Interviewer: We are looking at an antibody Fv against mycothiol acetyltransferase, an actinobacterial enzyme that performs the last step in making the protective thiol mycothiol. Here are the two sequences we start from.
Target: MRAGIVVESSPVLDLGEVTALYRAVGWTAYADDVATLEAALAGSSRVVAARRDGRLVGLARVISDGATICYLQDVLVHPDAQRAGVGRALVLSALEPYAAVRQKVLLTDDEPGQRAFYESLGYRETRDHDAGSLRAFVRFDS
Starting binder, heavy-chain then light-chain: VH: EVQLQESGAELMKPGASVKISCKATGYTIEYSEMEWIKQRPGHSLEWIGEIDALRNKTYYNEKVKGKVTFTADASSNTAYMQLSSLTSEDSAVYYCARGFDFFAYWGQGTTLTVSS VL: DIELTQSPATLSVTPGDSVSLSCRASQSVDQYLHWYQQKSHESPRLLIKYASDRESGIPSRFSGSGSGTDFTLSINSVETEDFGVYFCQQGDELPLTFGGGTKLDIK

Here is the predicted structure of the unmutated complex.
Amino acid sequence: MRAGIVVESSPVLDLGEVTALYRAVGWTAYADDVATLEAALAGSSRVVAARRDGRLVGLARVISDGATICYLQDVLVHPDAQRAGVGRALVLSALEPYAAVRQKVLLTDDEPGQRAFYESLGYRETRDHDAGSLRAFVRFDS
Amino acid sequence: EVQLQESGAELMKPGASVKISCKATGYTIEYSEMEWIKQRPGHSLEWIGEIDALRNKTYYNEKVKGKVTFTADASSNTAYMQLSSLTSEDSAVYYCARGFDFFAYWGQGTTLTVSS
Amino acid sequence: DIELTQSPATLSVTPGDSVSLSCRASQSVDQYLHWYQQKSHESPRLLIKYASDRESGIPSRFSGSGSGTDFTLSINSVETEDFGVYFCQQGDELPLTFGGGTKLDIK
């Protein structure tokens, strides 16, 4: 008997299974440095997971002060368990305690469908917000 | 690019054993499940079982219990299926495939012929 | 074991026709029903996952619908490359099982 895909709002995570998930989705920079991945999970304000018959197949995490800003990070779904609505369920679960936090922020790549996905969750690209008056700045240190 | 490359066709006598390999490229076999599927000529597909190398678990279709053994070798990124005590009913094409529920990637198939 | 019954066994059509292929499960499989195409001497090709989610690279003329026990694969305006055998497969319960297939032939 196989369990369906279930989102867990208070998961117990093993680093081995988390590393395997990051590698399966191709996010090798995190997976190649397990100590950094562990620190990232421990430093996140909230981590939610999705499981299929006991296998970890999805994850989302949030960094927030609980009051003013909520940063959505690392929304991932195992390619062999991708089902319409799983990514959405992960994000909704991850954001659930932060409904009163006004500023919601994320970064994503330009892969097809990312814009439509996050727009369906109420996000807007910064150029579309408030007559294009908003800007975002990023820096990636090597 | 994910690819599954199976070993070549086999001609075997009844009572023998055979080991079919499935080499994966483009991903590490420990991070997905490997499925094995049988297809007799002109027939549908029959799931044989799966191996989850990360969790060190194998699941076999009850109909093939005792006939089939799955193994995996992380160093060569290769999964194996051994069939024993071969009969003419084992003559088929055998596929490896990657997936949990659905199978997006398939090997090219290994034709096994068991002939007296 | 969950039995999947596909109908019809063979369907003969002219290119340009629209068709529906049926798959019925002996018990509910929720949305865990997937569709494959197999051409002569080839491996199966995933078309639809989770009843209705079209796999990347699959033409939009293919669509899936249904849930529970009754599922349909629809091909809108069949093209010559669509001829072959179509299988449904359930992923809800071990052992995983396949339907008997529907052969799509040119009329």
Where does the binder sit, and how do you know what each mutation does?

Designer: Nothing here has been measured in a lab: the structures are computed, and each effect is called from how favorably a structure prediction model rates the interface. Residues are numbered straight along each chain, not by an antibody scheme. The modelled site combines the target's N-terminal loop around Met1 to Ile5, a helix with Glu17, Ala20, Arg23 and Ala24, strand residues Arg52, Arg55 and Val57, and the loop from His78 to Arg83. It is rich in arginine, with acidic Asp53 and Asp80 in between. In the starting template, heavy-chain Asp52 pairs with target Arg55, heavy-chain Asp101 with target Arg52, and heavy-chain Arg98 with target Asp80.

Interviewer: Take heavy-chain Phe102 to Asn together with light-chain Asp53 to Leu. If both went into the binder, would the complex be more or less stable?

Designer: About equally stable, by prediction, so the template stays as it is. Heavy-chain Phe102 packs against target Asp80, and Asn102 finds no lasting partner. The light-chain Asp53 side chain hydrogen-bonds to the backbone of target Ala84, whereas Leu53 only grazes Leu121 and Gly122. The binder also settles in a different pose, so the contacts don't explain why the result is level.

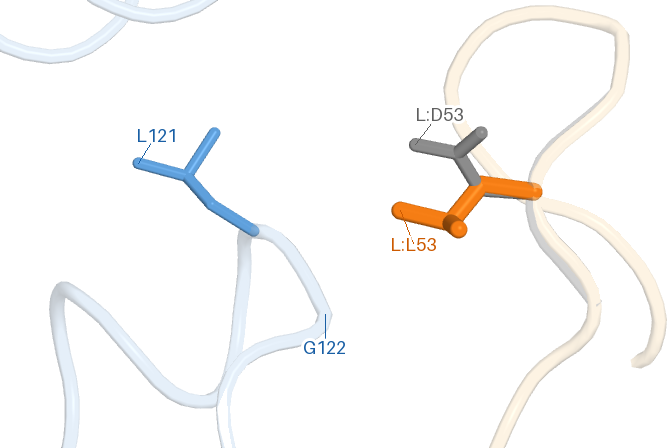
Light-chain Asp53 to Leu, with the old binder laid onto the new pose: old side chain gray, new one orange, target Leu121 and Gly122 blue. In every panel, a dashed line is a polar contact in that particular model; the text counts only contacts that most of the models share.

Interviewer: Next, heavy-chain Asp52 to Thr with heavy-chain Asp101 to Asn. Would this mutant bind the target less well than the template?

Designer: Yes, far less well, the model predicts, and the template is unchanged. Both aspartates form salt bridges in the template, Asp52 with target Arg55 and Asp101 with target Arg52. The mutant has no pose reliable enough to read new contacts from. Thr and Asn are neutral, so lost charge pairing is a likely reason, but the two mutations can't be told apart.

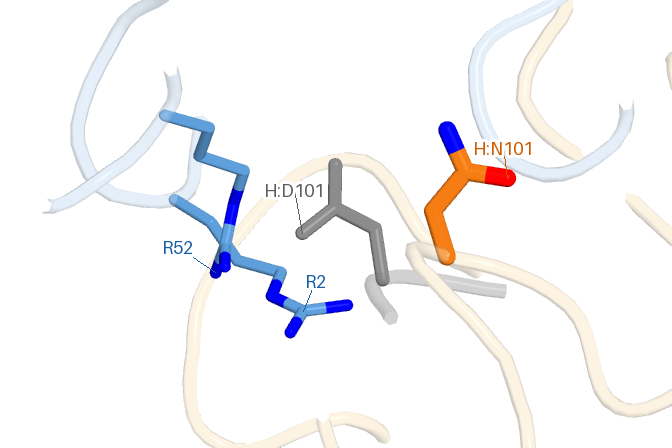
Heavy-chain Asp101 to Asn, shown with target Arg2 and Arg52.

Interviewer: Should I prioritize heavy-chain Asp101 to Lys plus light-chain Gly91 to Ser when choosing which binders to make?

Designer: No, deprioritize the pair; predicted binding falls sharply and the template stands. Asp101 is the partner of target Arg52, and Gly91 hydrogen-bonds to that same arginine through its backbone. No dependable pose emerges for the mutant. Lysine would put positive charge near a positive arginine, which probably hurts, though the share owed to Ser91 is unknown.

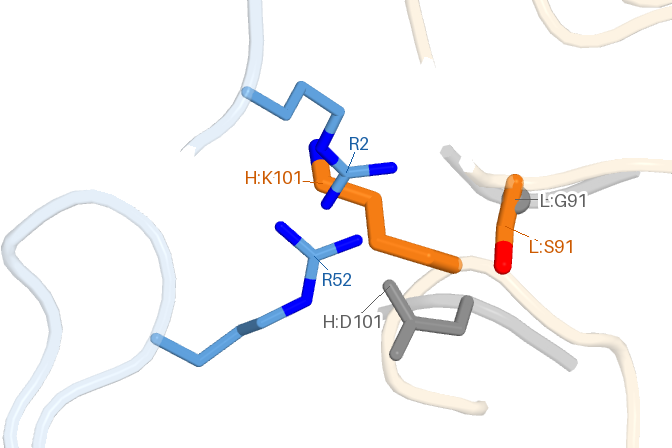
Heavy-chain Asp101 to Lys and light-chain Gly91 to Ser, laid onto the earlier design's pose, with target Arg2 and Arg52.

Interviewer: Now heavy-chain Phe102 to Tyr with light-chain Asp53 to Ala. Is this mutant worse at binding than the template?

Designer: No, it's predicted to be better, and both mutations are carried forward. Phe102 packs on target Asp80; Tyr102 makes only light contact with Pro79, Asp80 and Gln82. Ala53 has no steady contact in place of the old hydrogen bond to Ala84. Elsewhere, heavy-chain Glu33 gains a salt bridge with target Arg52, while heavy-chain Phe100 loses packing on Arg55, Val57 and His78. The new charge pair may help, but the contacts don't settle which mutation matters.

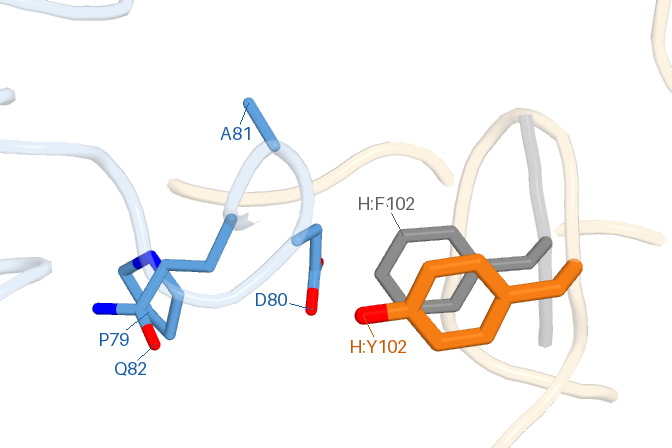
Heavy-chain Phe102 to Tyr, with target Pro79, Asp80, Ala81 and Gln82.

Interviewer: If you can, please tell me: with light-chain Leu94 to Tyr alone, does the binder become less sticky toward the target?

Designer: No, about equally sticky in the prediction, so the mutation is not kept. Leu94 packs on target Arg2; Tyr94 does too, and adds a hydrogen bond to Asp53. Meanwhile heavy-chain Glu33 loses its salt bridge with Arg52, and heavy-chain Asp101 gains salt bridges with Arg2 and Arg52. Those gains and losses may simply offset each other.

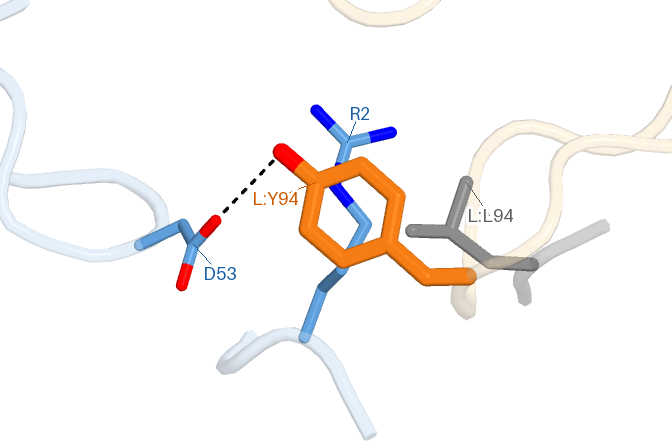
Light-chain Leu94 to Tyr, with target Arg2 and Asp53.

Interviewer: Is heavy-chain Arg55 to Met likely to make the binder stickier?

Designer: No, likely much less sticky, according to the model; the template keeps Arg55. That side chain hydrogen-bonds to the backbone of target Asp53 and packs on Gly54 and Arg55, despite sharing a positive charge with target Arg55. With Met, the pose is no longer trustworthy. Methionine can't replace arginine's hydrogen bonding, which is a plausible cause.

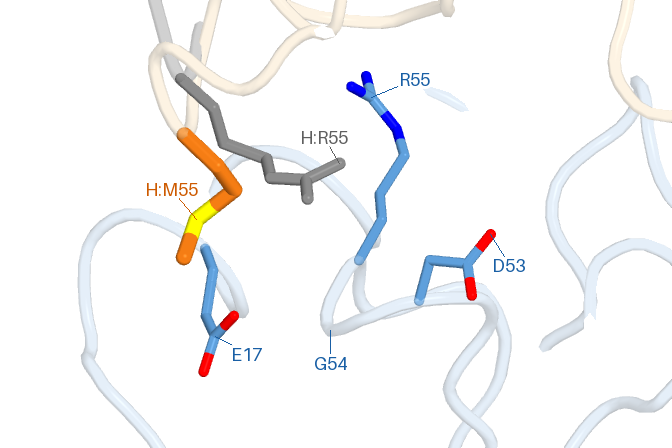
Heavy-chain Arg55 to Met, with target Glu17, Asp53, Gly54 and Arg55.

Interviewer: If heavy-chain Ser32 to Gln went in, would the complex be more or less stable?

Designer: Much less stable, as predicted, and Ser32 remains in the template. Ser32 hydrogen-bonds to target Asp80. Gln is also polar, but the model can't place this mutant with confidence, so its contacts are unknown. The longer side chain may not fit where the small serine does.

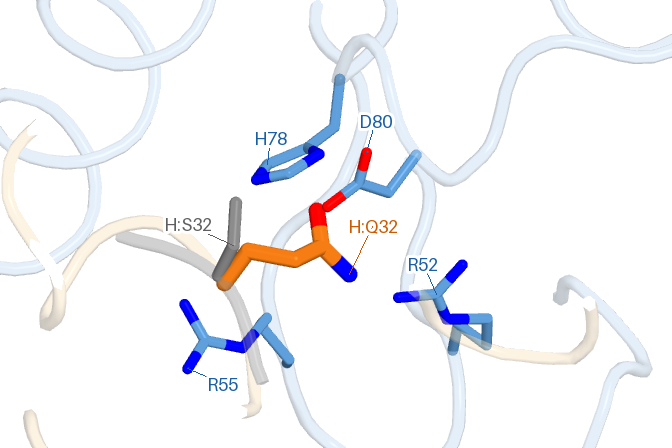
Heavy-chain Ser32 to Gln, laid onto the earlier design's pose, with target Arg52, Arg55, His78 and Asp80.

Interviewer: Heavy-chain Asp52 to Trp with heavy-chain Leu54 to Asp: would that mutant bind less well than the template?

Designer: Yes, far less well in the prediction, so neither mutation is adopted. Asp52 has its salt bridge with target Arg55, and Leu54 packs on the same arginine. The mutant gives no reliable pose. Swapping a small acid for a bulky, uncharged ring probably costs the charge pair, and Asp54 evidently doesn't make up for it, but the mutations were not separated.

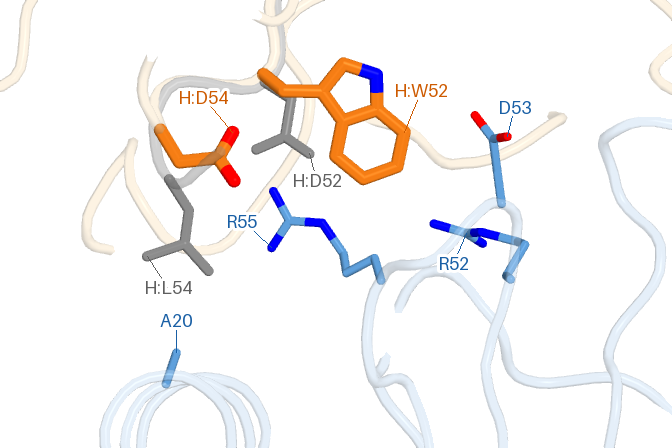
Heavy-chain Asp52 to Trp and Leu54 to Asp, laid onto the earlier design's pose, with target Ala20, Arg52, Asp53 and Arg55.

Interviewer: Should I prioritize heavy-chain Asp52 to Glu plus light-chain Tyr32 to Asn?

Designer: No, deprioritize it; predicted binding falls, and the template is retained. Glu52 keeps the charge but is modelled packing on target Arg55 without the salt bridge. Light-chain Tyr32 packs on Met1, Ala3 and Arg83 and hydrogen-bonds to Arg83, while Asn32 holds no steady contact. The smaller, non-aromatic Asn likely gives up useful surface, though Glu52 may share the blame.

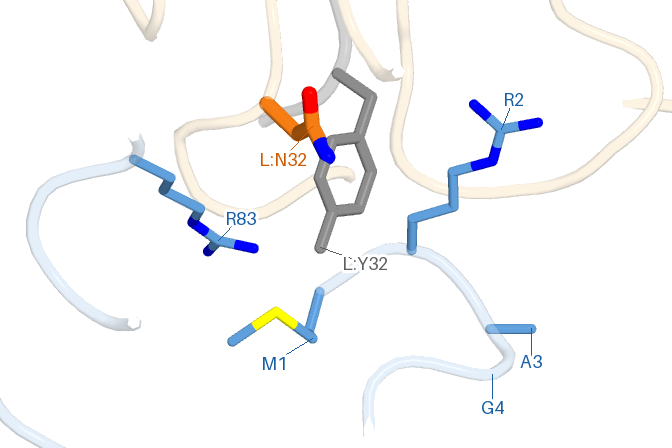
Light-chain Tyr32 to Asn, with target Met1, Arg2, Ala3, Gly4 and Arg83.

Interviewer: What about heavy-chain Leu54 to Arg with heavy-chain Tyr102 to Trp? Is that mutant worse than the template?

Designer: Yes, much worse by prediction, and the template doesn't change. Leu54 packs on target Arg55, and Tyr102 lightly touches Pro79, Asp80 and Gln82. No believable pose comes back for the mutant. Arg54 would bring positive charge toward Arg55, a probable source of repulsion, but the effect of Trp102 can't be separated from it.

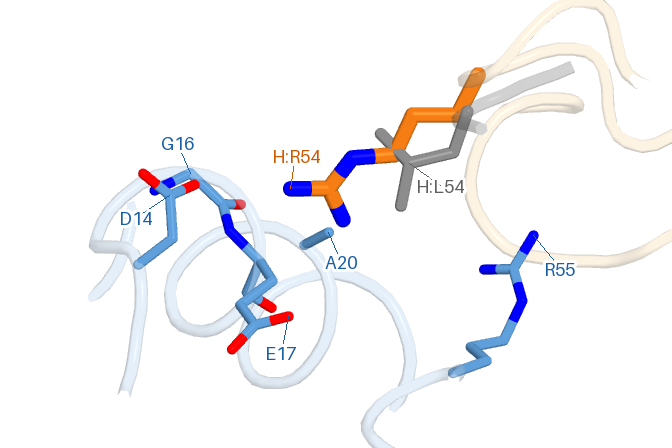
Heavy-chain Leu54 to Arg, laid onto the earlier design's pose, with target Asp14, Gly16, Glu17, Ala20 and Arg55.

Interviewer: With heavy-chain Tyr59 to Asn, does the binder become less sticky toward the target?

Designer: Yes, far less sticky, the model expects, so Tyr59 stays. It hydrogen-bonds to target Asp53, and Asn59 has no steady contact. Heavy-chain Glu33 and Glu35 gain salt bridges with Arg2, but Glu33 loses its one with Arg52, and Tyr31 stops packing on Ala24. Asparagine is smaller and lacks the ring, so it may not reach the target as tyrosine does.

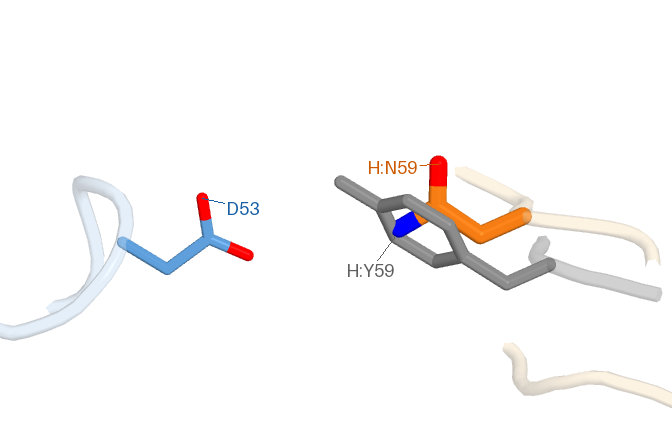
Heavy-chain Tyr59 to Asn, with target Asp53.

Interviewer: Are heavy-chain Tyr31 to Asp and light-chain Leu94 to Tyr together likely to make the binder stickier?

Designer: Yes, likely stickier, on the model's evidence, and both enter the template. Tyr31 packs on target Ala20, Arg23 and Ala24. Asp31 keeps that packing and adds a salt bridge with Arg23. Tyr94 packs on Arg2 as Leu94 does, and now hydrogen-bonds to it. Tyr94 alone left this same template level, so the gain points to Asp31, whose negative charge suits Arg23, or to the two acting together.

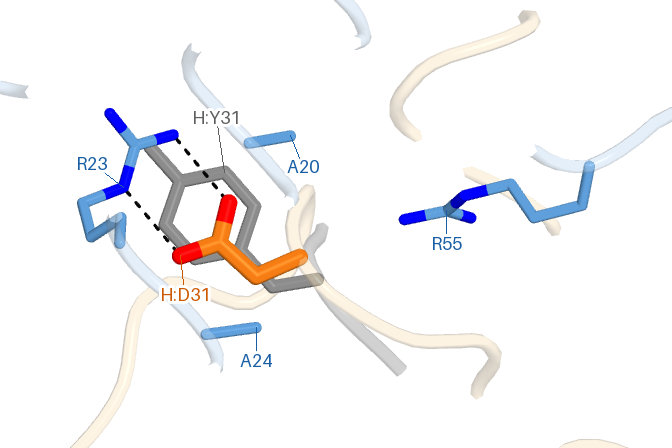
Heavy-chain Tyr31 to Asp, with target Ala20, Arg23, Ala24 and Arg55.

Interviewer: If heavy-chain Ser32 to Gly and heavy-chain Asp52 to Ser went in, would the complex be more or less stable?

Designer: Much less stable, the prediction says, and both original residues stay. Ser32 hydrogen-bonds to target Asp80, and Asp52 forms its salt bridge with Arg55. The mutant's placement can't be trusted. Glycine has no side chain to hydrogen-bond with, and serine has no charge, so either loss could contribute.

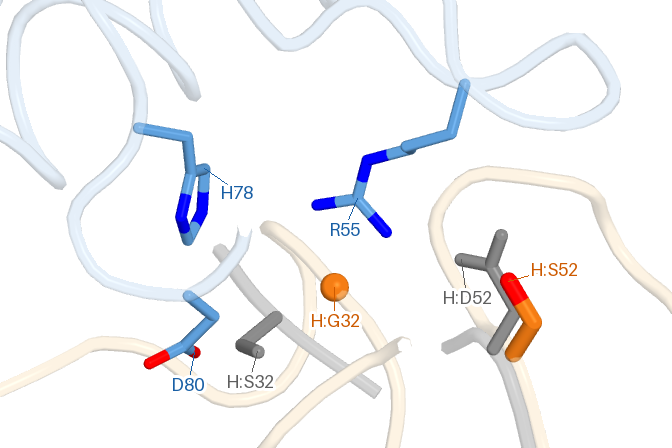
Heavy-chain Ser32 to Gly and Asp52 to Ser, laid onto the earlier design's pose, with target Arg55, His78 and Asp80.

Interviewer: Would the heavy-chain Glu33 to Tyr mutant bind the target less well than the template?

Designer: No, it is predicted to bind better, and Tyr33 joins the template. In the current template Glu33 only brushes target Arg55; Tyr33 packs on it. Heavy-chain Arg55 also gains a hydrogen bond to the backbone of Gly54, and Arg98 packs on Asp80. In exchange, Asp101 loses its salt bridges with Arg2 and Arg52. A broad aromatic ring against arginine is a likely reason for the gain.

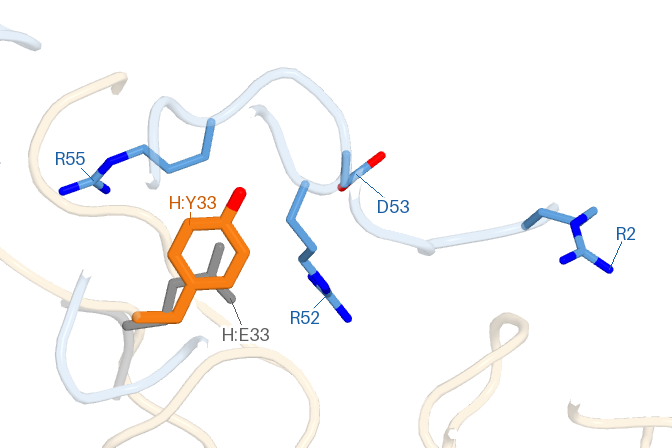
Heavy-chain Glu33 to Tyr, with target Arg2, Arg52, Asp53 and Arg55.

Interviewer: Should I prioritize light-chain Tyr50 to Asp?

Designer: No, deprioritize it; predicted binding falls, and Tyr50 is kept. Tyr50 packs on target Gln82 and Arg83, while Asp50 packs on Arg83 alone. Heavy-chain Asp101 picks up a salt bridge with Arg83, but heavy-chain Tyr102 loses its hydrogen bond to the backbone of Ala81. The smaller aspartate probably covers too little of the target, even beside an arginine.

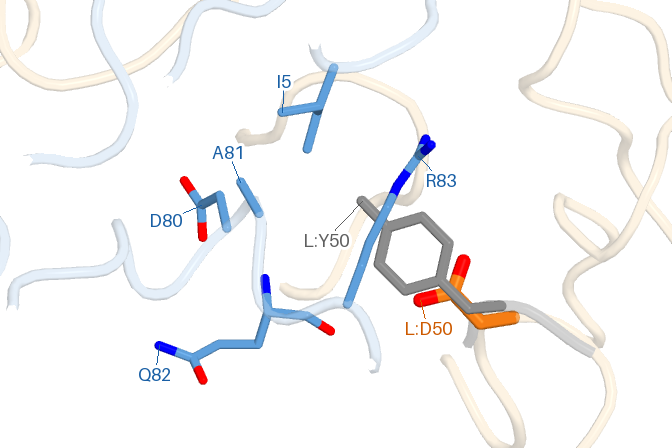
Light-chain Tyr50 to Asp, with target Ile5, Asp80, Ala81, Gln82 and Arg83.

Interviewer: And light-chain Tyr50 to Asn with light-chain Gly91 to Glu: is it worse than the template?

Designer: Yes, worse, in the model's view, so the template holds. Asn50 trades the packing on Gln82 and Arg83 for a hydrogen bond to the backbone of Gln82. Gly91 barely meets Ala3 and Arg52, yet Glu91 forms salt bridges with Arg2, Arg52 and Arg83. Those new charge pairs evidently don't cover the cost; losing the tyrosine ring may be part of it, but the pair isn't separated.

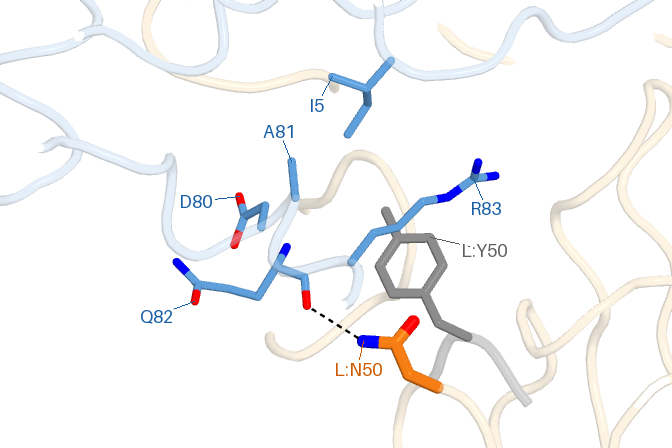
Light-chain Tyr50 to Asn, with target Ile5, Asp80, Ala81, Gln82 and Arg83.

Interviewer: With light-chain Tyr94 to His, does the binder become less sticky?

Designer: Yes, less sticky, by prediction, and Tyr94 stays. In this template Tyr94 packs on target Met1, Ala3 and Asp53 and hydrogen-bonds to Arg52 and Asp53. His94 packs only on Arg2. Heavy-chain Asp101 regains salt bridges with Arg2 and Arg52, without rescuing the result. Histidine's smaller ring probably can't span the same patch.

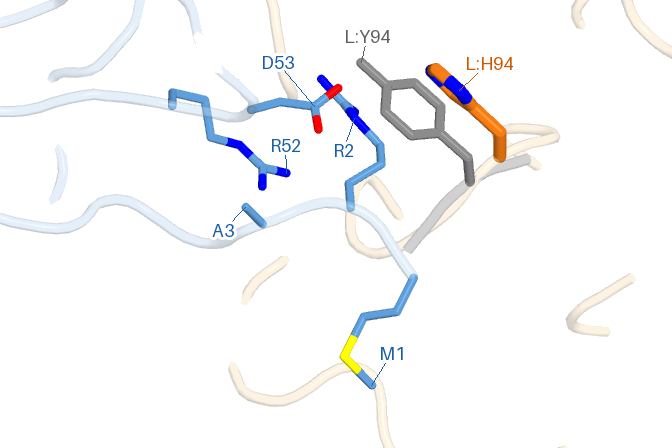
Light-chain Tyr94 to His, with target Met1, Arg2, Ala3, Arg52 and Asp53.

Interviewer: So which design stands at the end?

Designer: The template with heavy-chain Asp31, Tyr33 and Tyr102 and light-chain Ala53 and Tyr94. It is predicted to be far better than the starting binder, though whether it really binds is unknown.
Best design, heavy-chain then light-chain: VH: EVQLQESGAELMKPGASVKISCKATGYTIEDSYMEWIKQRPGHSLEWIGEIDALRNKTYYNEKVKGKVTFTADASSNTAYMQLSSLTSEDSAVYYCARGFDYFAYWGQGTTLTVSS VL: DIELTQSPATLSVTPGDSVSLSCRASQSVDQYLHWYQQKSHESPRLLIKYASARESGIPSRFSGSGSGTDFTLSINSVETEDFGVYFCQQGDEYPLTFGGGTKLDIK

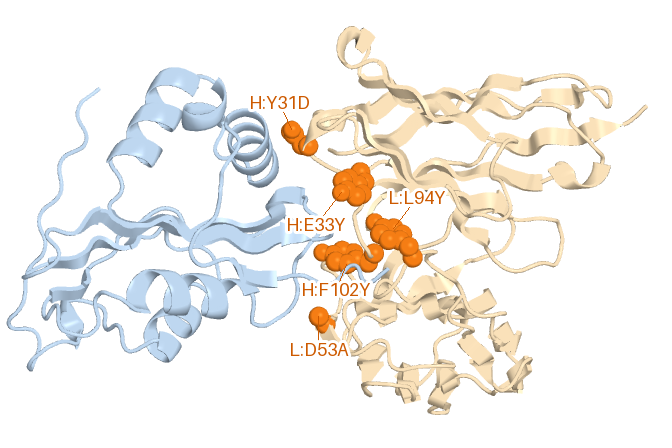
The whole final complex, target pale blue and binder pale orange, with side chains that differ from the start as orange spheres.

Interviewer: What does this target want from a binder?

Designer: The predictions favor acids aimed at arginines, but only in the right places. Heavy-chain Asp31 suits target Arg23. Heavy-chain Asp52 suits Arg55: every replacement lost ground, even Glu, though always alongside another mutation. Heavy-chain Asp101 is less clear. Its replacements failed only in pairs, and its salt bridges are absent from the final interface.

Tyrosines carry much of the rest. Heavy-chain Tyr33 covers target Arg55, and light-chain Tyr50 covers Gln82 and Arg83. Light-chain Tyr94 reaches the N-terminal loop and Asp53; it beats His there, but matched Leu when first tried alone. Heavy-chain Tyr59 should stay, and light-chain Tyr32 probably should. Heavy-chain Tyr102 looks suitable beside Asp80, although its benefit came together with light-chain Ala53.

Near the acidic spots, the predictions favor keeping heavy-chain Ser32, small and polar, facing Asp80, and heavy-chain Arg55 against the backbone of Asp53 and Gly54. Leu54 on the heavy-chain is best left alone, since both charged replacements failed, if only in pairs. Avoid trading tyrosines for small polar residues, and be wary of adding positive charge beside Arg52 or Arg55. Nor should a new salt bridge be taken as a gain in itself: light-chain Glu91 made several, and its mutant was still predicted to be worse.